A binder for this site on a MarR family transcriptional regulator from an unclassified Acinetobacter must match mixed chemistry. Hydrophobic patches lie among lysines, arginines and glutamates, and covering a charged group costs it water that the binder may need to replace with polar partners.

Target sequence: MDLMNNGLPPSATLLMLKATCDVKRIGEKISLQRCKVKSLPFAFFASLMSGPCTLTQIAKTLECSKQEASRLLKRADENGWVEVENSEQDRREKQVSLSDTGRSLLGIGVEVHQTIEQKLEECLGHDEYQILNRLLGQAVECLSKIEKDLK

Starting design, a 70-residue minibinder: SEAYIRLLEEILKSLKLFRKRARKYEANGGEPDEDDDDDAFYPFSFPGGPWNSAMLDSMVAFIEELLEQA

Here is the predicted structure of the unmutated complex.
């Protein structure tokens, strides 16, 4: 689709949705080429990027139920992507961290993200990319404020 | 306009594909179907999550309504 040629501009939020769908498909294609898997739970890996987390913290970061986070954790453990340790202070709260394999997969996901950003910058040019980046960042801040004000 | 309708149709096509993949994932007990080359889906893949079937049902219905009114 050529949205820059003779078409009327749609609303910004619909364009953001379209771009999100495209980035998701592109990211999955690159991930398959790089690590020979069709789809990986990169948001789950990213939730562990800064160090060990509890299941409750993972569920909060992923904005999902603890049941869904538990299923992801079980699969990740079975695949050797994480290390799970019981906390001596709170036996109900397991500490989850990335294994060496999990860190390698997270690293590939970061590189996939960087590749998409670099290709987008090449396409738009540096100046237009920086303007887009700034305006999208401003929009994110505005949407956060709108959400807070709705309470 | 034709561009607006085409944008909505492309969004809808993508959302329906993701929904099919999310439904397969959920029907398989929250695990991808590794035998299915093109339909494997994690609702927590890049970017963001969760893209579960319930959210995708709502998004599909919204875009279909916009198309009907266009």
């Amino acid at each position: 689709m050529d949205l820059m040629n003779n078409g009327l501009p749609p609303s910004a939020t619909l364009l953001m949705l379209k771009a999100t769908c495209d980035v998701k498909r592109i990211g999955e294609k690159i991930s398959l080429q790089r690590c020979k898997v069709k789809s990986l739970p990169f948001a789950f890996f990213a939730s562990l990027m800064s160090g060990p987390c509890t299941l409750t913290q993972i569920a909060k970061t992923l904005e999902c139920s603890k049941q869904e986070a538990s299923r992801l954790l079980k699969r990740a453990d079975e695949n050797g992507w994480v290390e799970v340790e019981n906390s001596e202070q709170d036996r109900r709260e397991k500490q989850v961290s990335l294994s060496d394999t999990g860190r390698s997969l997270l690293g590939i996901g970061v590189e996939v993200h960087q590749t998409i950003e670099q290709k987008l910058e090449e396409c738009l040019g540096h100046d237009e990319y920086q303007i887009l980046n700034r305006l999208l960042g401003q929009a994110v801040e505005c949407l956060s404020k709108i959400e807070k004000d709705l309470k | 306009s034709e561009a607006y309708i085409r944008l909505l149709e492309e969004i809808l096509k993508s959302l329906k594909l993701f929904r099919k993949r999310a439904r397969k994932y959920e029907a398989n007990g929250g695990e991808p179907d590794e035998d299915d080359d093109d339909d494997a889906f994690y609702p927590f893949s890049f970017p963001g999550g969760p893209w579960n079937s319930a959210m995708l049902d709502s998004m599909v219905a919204f875009i279909e309504e916009l198309l009907e009114q266009a």

All structures here are modeled, so every effect on binding is a prediction, not a measurement. Each design mutates the parent, the best binder so far, and replaces it only by ranking better. Mutated residues belong to the binder, and the partners they touch belong to the target.

## Design 1: Position 15

What does L15→E do in the first helix, where the leucine only grazes target C21?

Prediction: A large loss, with no reliable placement on the target. So slight a contact does not explain this, though the charge may disturb the binder's own packing.

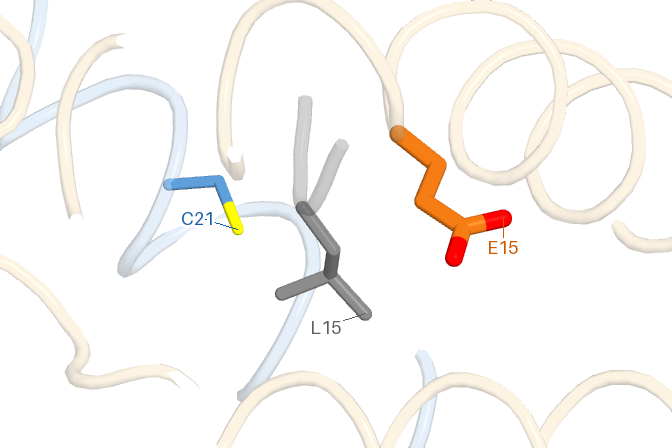
L15→E beside target C21, with the old side chain gray, the new one orange and target residues blue. Here and below, any dashes link polar atoms that lie close in one sampled model; the text counts only contacts that most of the models share.

## Design 2: Position 47

Loop residue P47 rests against target V23 and K24. How does P47→F fare?

Prediction: The ranking is essentially unchanged, and the parent stays. Phenylalanine keeps both partners and binder F46 reaches target V112, but the extra bulk seems to add little.

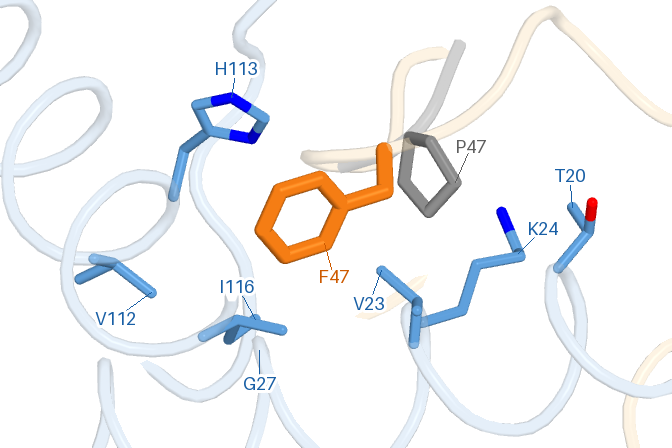
P47→F near target V23, K24 and V112.

## Design 3: Helix and loop together

What follows from E10→S and Y25→L in the first helix, with E31→P and F41→W in the loop? E10 touches target M1 and forms a salt bridge with K18, Y25 has no steady partner, E31 lies near like-charged E78, and F41 brushes S39.

Prediction: The design ranks worse. W41 gains target P41, R75 and W81, but S10 trades the salt bridge for a hydrogen bond, and binder F44 leaves target L62 and C64. The losses may outweigh the gains, though no single mutation can be blamed.

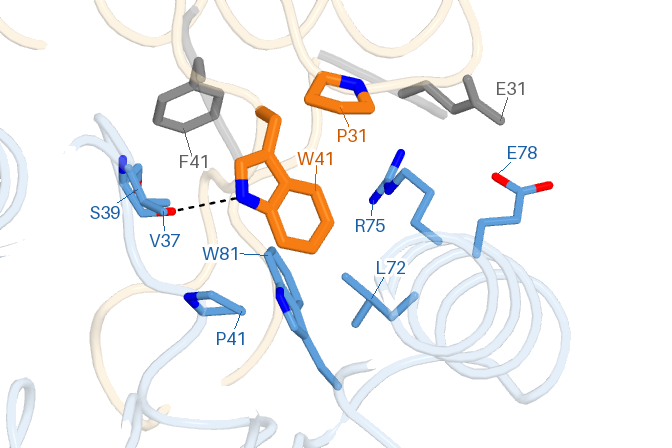
F41→W and E31→P near target P41, R75, E78 and W81.

## Design 4: Position 7

L7, in the first helix, nestles against target M1, L3, L15 and K18. What about L7→W?

Prediction: The calculation strongly disfavors it and finds no dependable binding arrangement. The indole is probably too large for the space leucine fills.

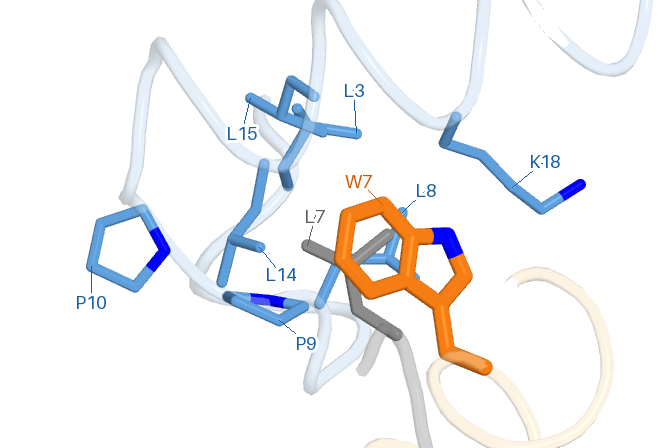
L7→W among target L3, L15 and K18.

## Design 5: Position 3 and the loop

How do A3→Q, F46→Q, G49→I and P50→K act together? Loop residue F46 leans on target H113, while A3 just reaches L8, G49 skims L62, and P50 skims L62 and E63.

Prediction: Binding is predicted to be far weaker, and the complex is poorly defined. Losing the aromatic ring or altering the loop's glycine and proline could each contribute.

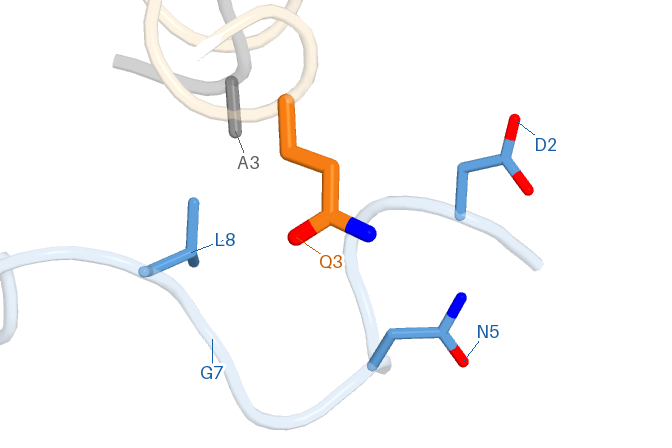
A3→Q near target N5, G7 and L8.

## Design 6: Position 51

What happens with W51→R, where the loop's tryptophan covers target T20 and C21?

Prediction: It ranks far worse, with no convincing fit. Arginine likely cannot replace the broad ring, and it would bring positive charge near target K24.

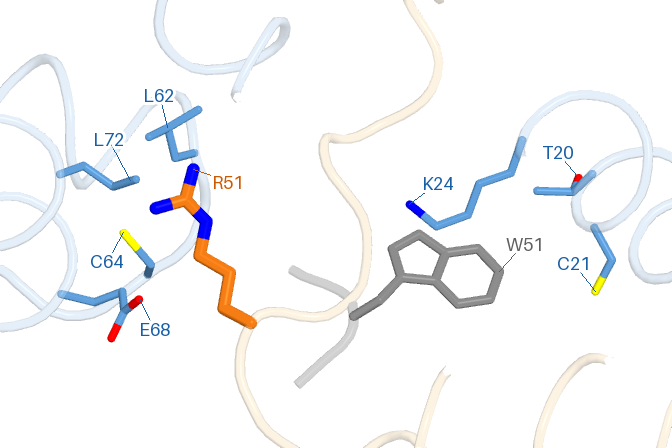
W51→R near target T20, C21 and K24.

## Design 7: Position 25

Y25, in the first helix, has no steady target partner. Does Y25→Q matter?

Prediction: The design is predicted to bind more weakly. Q25 grazes target R75, the binder shifts, and its F44 loses target L62, C64 and L72. Leucine here also accompanied lost F44 contacts, so tyrosine may help position the loop.

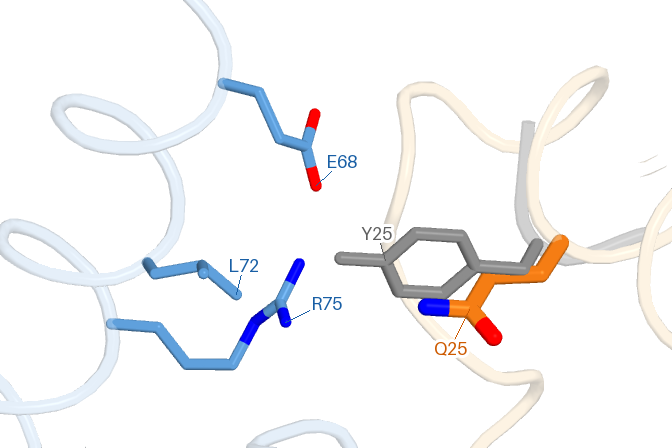
Y25→Q near target E68, L72 and R75.

## Design 8: Position 1

The terminal S1 also lacks a steady partner. What does S1→F bring?

Prediction: A loss. F1 finds no partner either, and as the binder shifts, its F46 leaves target H113 for K24 and its W51 leaves target C21. The contacts do not explain why the shift occurs.

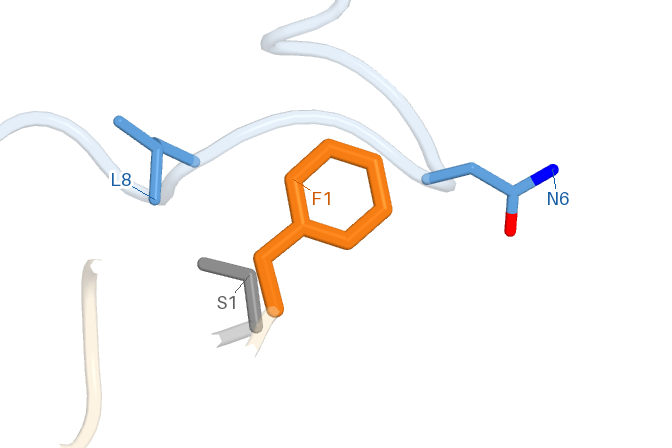
S1→F near target N6 and L8.

## Design 9: Along the interface

What comes of A3→S, E10→K, I11→M and F46→W? A3 brushes target L8, E10 touches M1 and pairs with K18, I11 fits against L14, L17 and K18, and F46 meets H113.

Prediction: The set is strongly disfavored and yields no trustworthy complex. Repulsion between K10 and target K18 is plausible, but so is a poor fit at 11 or 46.

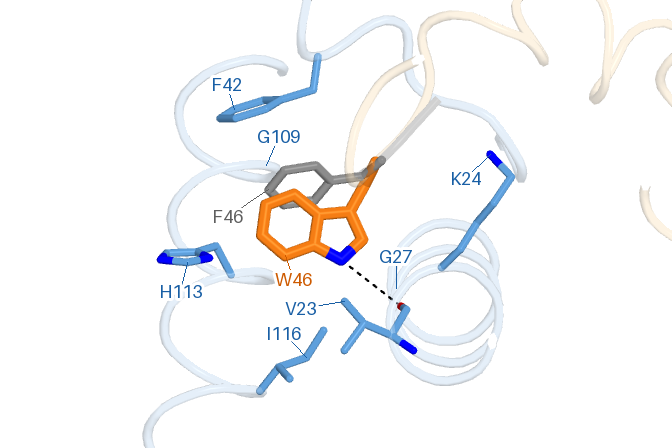
F46→W near target V23, F42 and H113.

## Design 10: Position 44

Loop residue F44 sits against target L62, C64, E68 and L72, with a backbone hydrogen bond to A43. What does F44→Y change?

Prediction: The design is predicted to bind more tightly and becomes the parent. Y44 hydrogen-bonds to target E68, packs against P41, E68 and L72, and makes backbone bonds to F42 and A43. Binder Y25 also bonds to E68. A ring with a polar tip seems to suit this partly charged patch, although binder R21 loses its salt bridge to target E28.

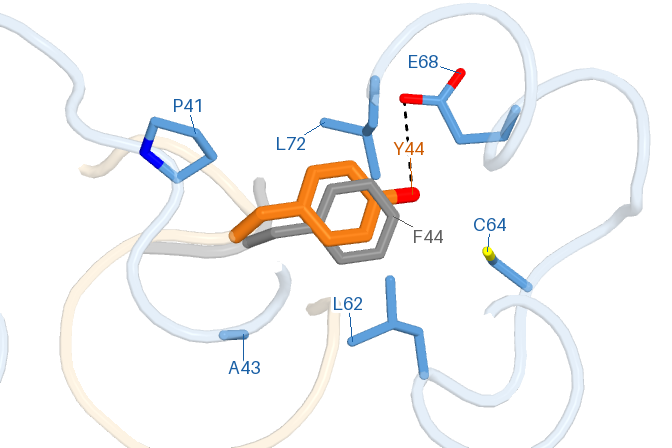
F44→Y among target P41, A43, E68 and L72.

## Design 11: Four scattered positions

How does the Y44 parent respond to S1→L, S14→F, G29→W and D39→E? Helical S14 touches target C21 and hydrogen-bonds to R25, S1 skims G7, the G29 backbone bonds to R71, and D39 has no steady partner.

Prediction: A large loss, leaving the binder's position uncertain. Bulky rings at two small contact positions may crowd the interface, but their effects cannot be separated.

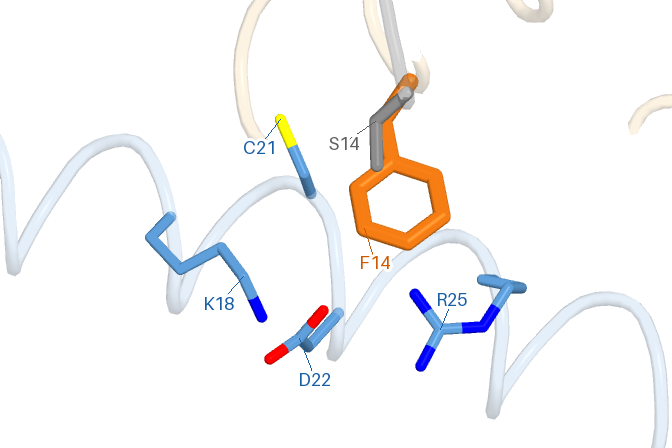
S14→F near target K18, C21 and R25.

## Design 12: Position 46

Loop residue F46 now lies against target F42 and H113. What is the effect of F46→K?

Prediction: Far weaker binding is expected, and no credible complex emerges. This lone mutation suggests that the site needs phenylalanine's hydrophobic shape, consistent with the earlier sets containing glutamine or tryptophan here.

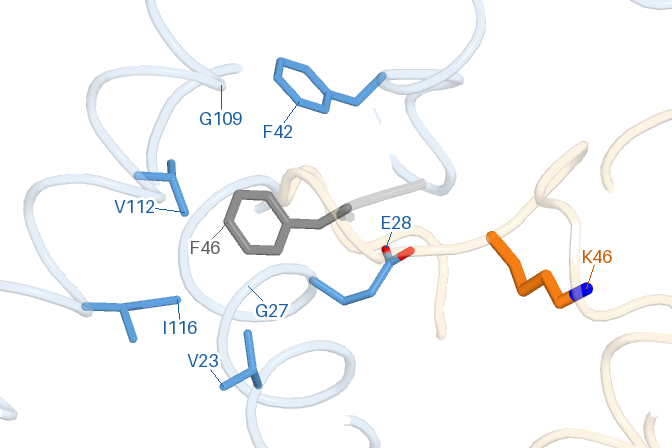
F46→K near target V23, F42 and V112.

## Design 13: Positions 42 and 47

What do Y42→D and P47→G do in the loop? Y42 lies along target S39, L40 and P41, hydrogen-bonding to R75 and, through its backbone, E28. P47 touches V23, and its backbone bonds to K24.

Prediction: The calculation favors the pair, and both carry forward. D42 keeps the packing, forms a salt bridge with target R75 and adds a backbone bond to K24. G47 only skims T20 and K24. Charge pairing may help, as may glycine's backbone freedom, but neither mutation is tested alone.

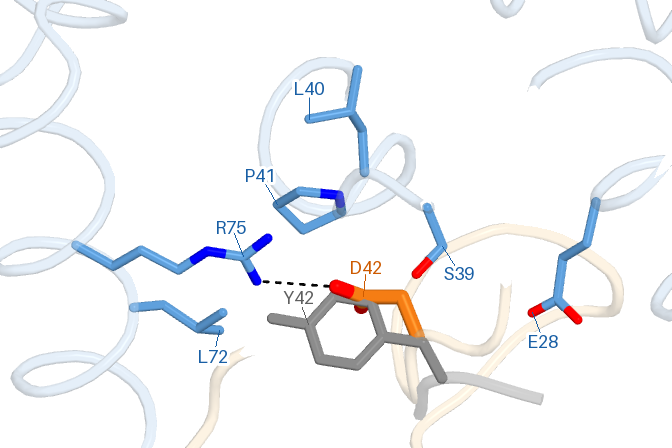
Y42→D near target S39, P41 and R75.

## Design 14: The edge of the site

How do R21→Q, E34→M, D39→A and M55→K fare? The helical R21 and M55 have no steady partners. In the loop, the E34 backbone bonds to target K38, which D39 just reaches.

Prediction: A gain, making this the parent. M34 and A39 both pack against target K38, and A39 forms a backbone bond with S39. K55 grazes E63, while Q21 stays free. Nonpolar groups may suit the lysine's hydrocarbon stem, though the credit belongs to the whole set.

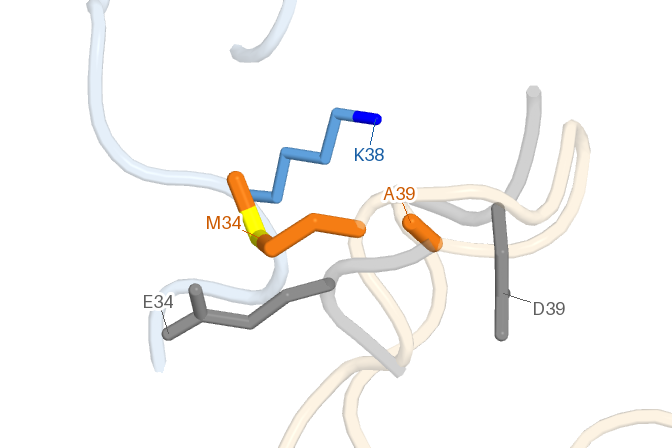
D39→A and E34→M beside target K38.

## Design 15: Both helices

F18 spans target C21, K24 and R25, while K55 skims E63. What results from F18→A with K55→Y?

Prediction: The pair ranks far worse. Neither new residue holds a target contact, and binder A39 loses target K38 and S39. Removing the ring probably leaves a gap, though Y55 may contribute.

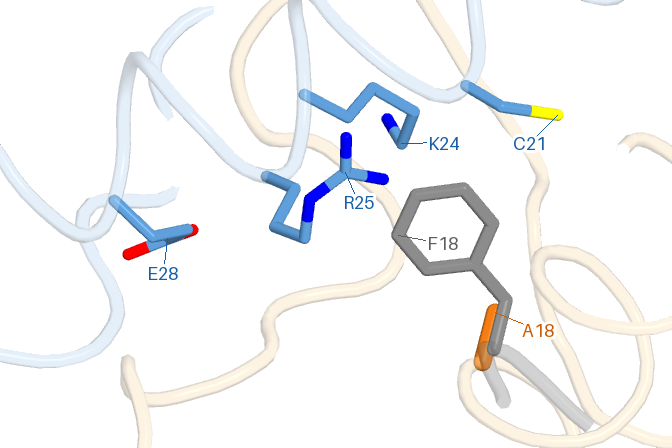
F18→A near target C21, K24 and R25.

## Design 16: Position 42

D42 pairs with target R75, hydrogen-bonds to K24, E28 and S39, and lies along S39, L40 and P41. What does D42→F do?

Prediction: The design is predicted to bind much more weakly. The ring packs against target S39, L40, P41 and R75, but the salt bridge and hydrogen bonds disappear. Both tyrosine and aspartate could bond to R75, so a polar partner appears important.

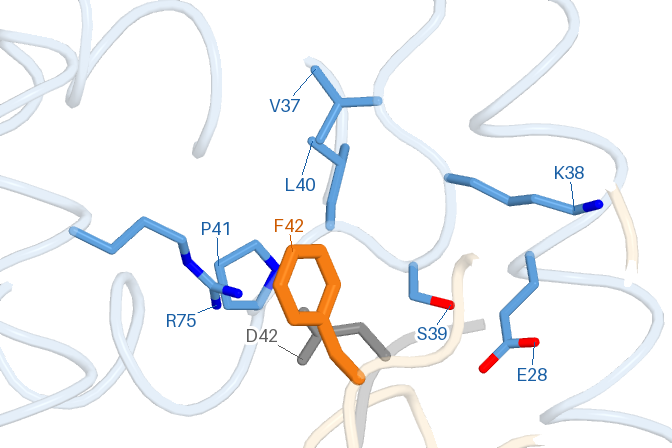
D42→F near target S39, P41 and R75.

## Design 17: Positions 47 and 55

G47 brushes target T20, and K55 brushes E63. What about G47→K with K55→E?

Prediction: A large loss. Neither new residue finds a steady partner, and binder Y25 switches its hydrogen bond from target R75 to E68. Repulsion is possible at both sites, from target K24 and E63 respectively, but the contacts do not establish it.

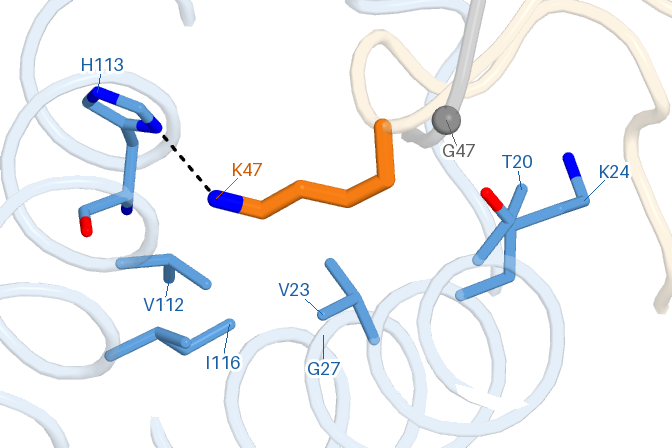
G47→K near target T20, V23 and K24.

## Design 18: Positions 8 and 44

What follows from L8→F and Y44→I? Helical L8 touches target L14. Y44 now sits among P41, L62, C64 and L72, with backbone bonds to F42 and A43.

Prediction: The calculation strongly disfavors the pair. F8 keeps target L14, but binder Y4 loses it. I44 touches A43, L62 and L72 without the backbone bonds. Its branched side chain may fit poorly, although F8 could share the blame.

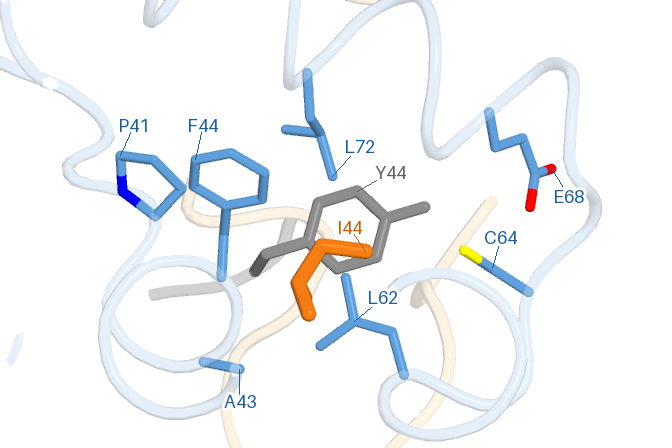
Y44→I near target A43, L62 and L72.

## Design 19: Positions 7 and 46

L7 meets target L15 and K18, while F46 lies among K24, G27, E28, F42 and V112. How do L7→M and F46→D fare?

Prediction: They rank far worse. M7 touches target L3, L14 and L15. D46 forms a salt bridge with K24 but loses the ring's other partners. Charge pairing probably cannot replace that packing, though the effect of M7 is not isolated.

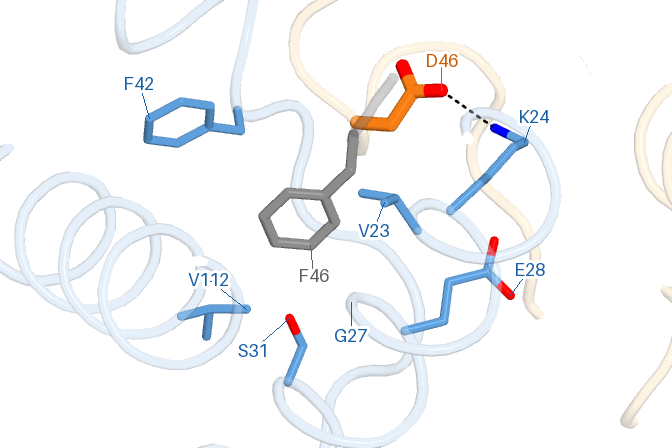
F46→D near target K24, F42 and V112.

## What the predictions favor

Design 14 is the best overall and ranks far better than the start, with a confidently modeled interface. It carries R21→Q, E34→M, D39→A, Y42→D, F44→Y, P47→G and M55→K.

Final sequence: SEAYIRLLEEILKSLKLFRKQARKYEANGGEPDMDDDDAAFDPYSFGGGPWNSAKLDSMVAFIEELLEQA

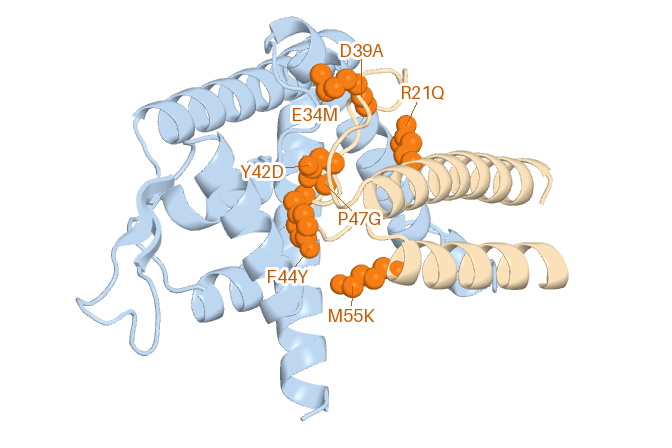
The final complex, with the target pale blue, the binder pale orange and side chains that differ from the start as orange spheres.

In the first helix, the predictions favor a hydrophobic face: binder Y4, L7, L8 and I11 along target L14 to K18, a small residue at 14, and F18 across target C21, K24 and R25. Several of these preferences rest on contacts or combined mutations alone.

In the loop, they favor tyrosine at 44 near target P41 and L72, phenylalanine at 46 against target F42 and V112, and tryptophan at 51 over target T20 and C21. Position 42 suits a polar partner for target R75, with aspartate in the best design. That design also has nonpolar groups at 34 and 39 beside target K38, and backbone bonds to target S39, F42 and A43.

The calculation argues against glutamate at 15, tryptophan at 7, phenylalanine at 1 or 42, replacing Y25, and trading the rings at 46 and 51 for charged side chains.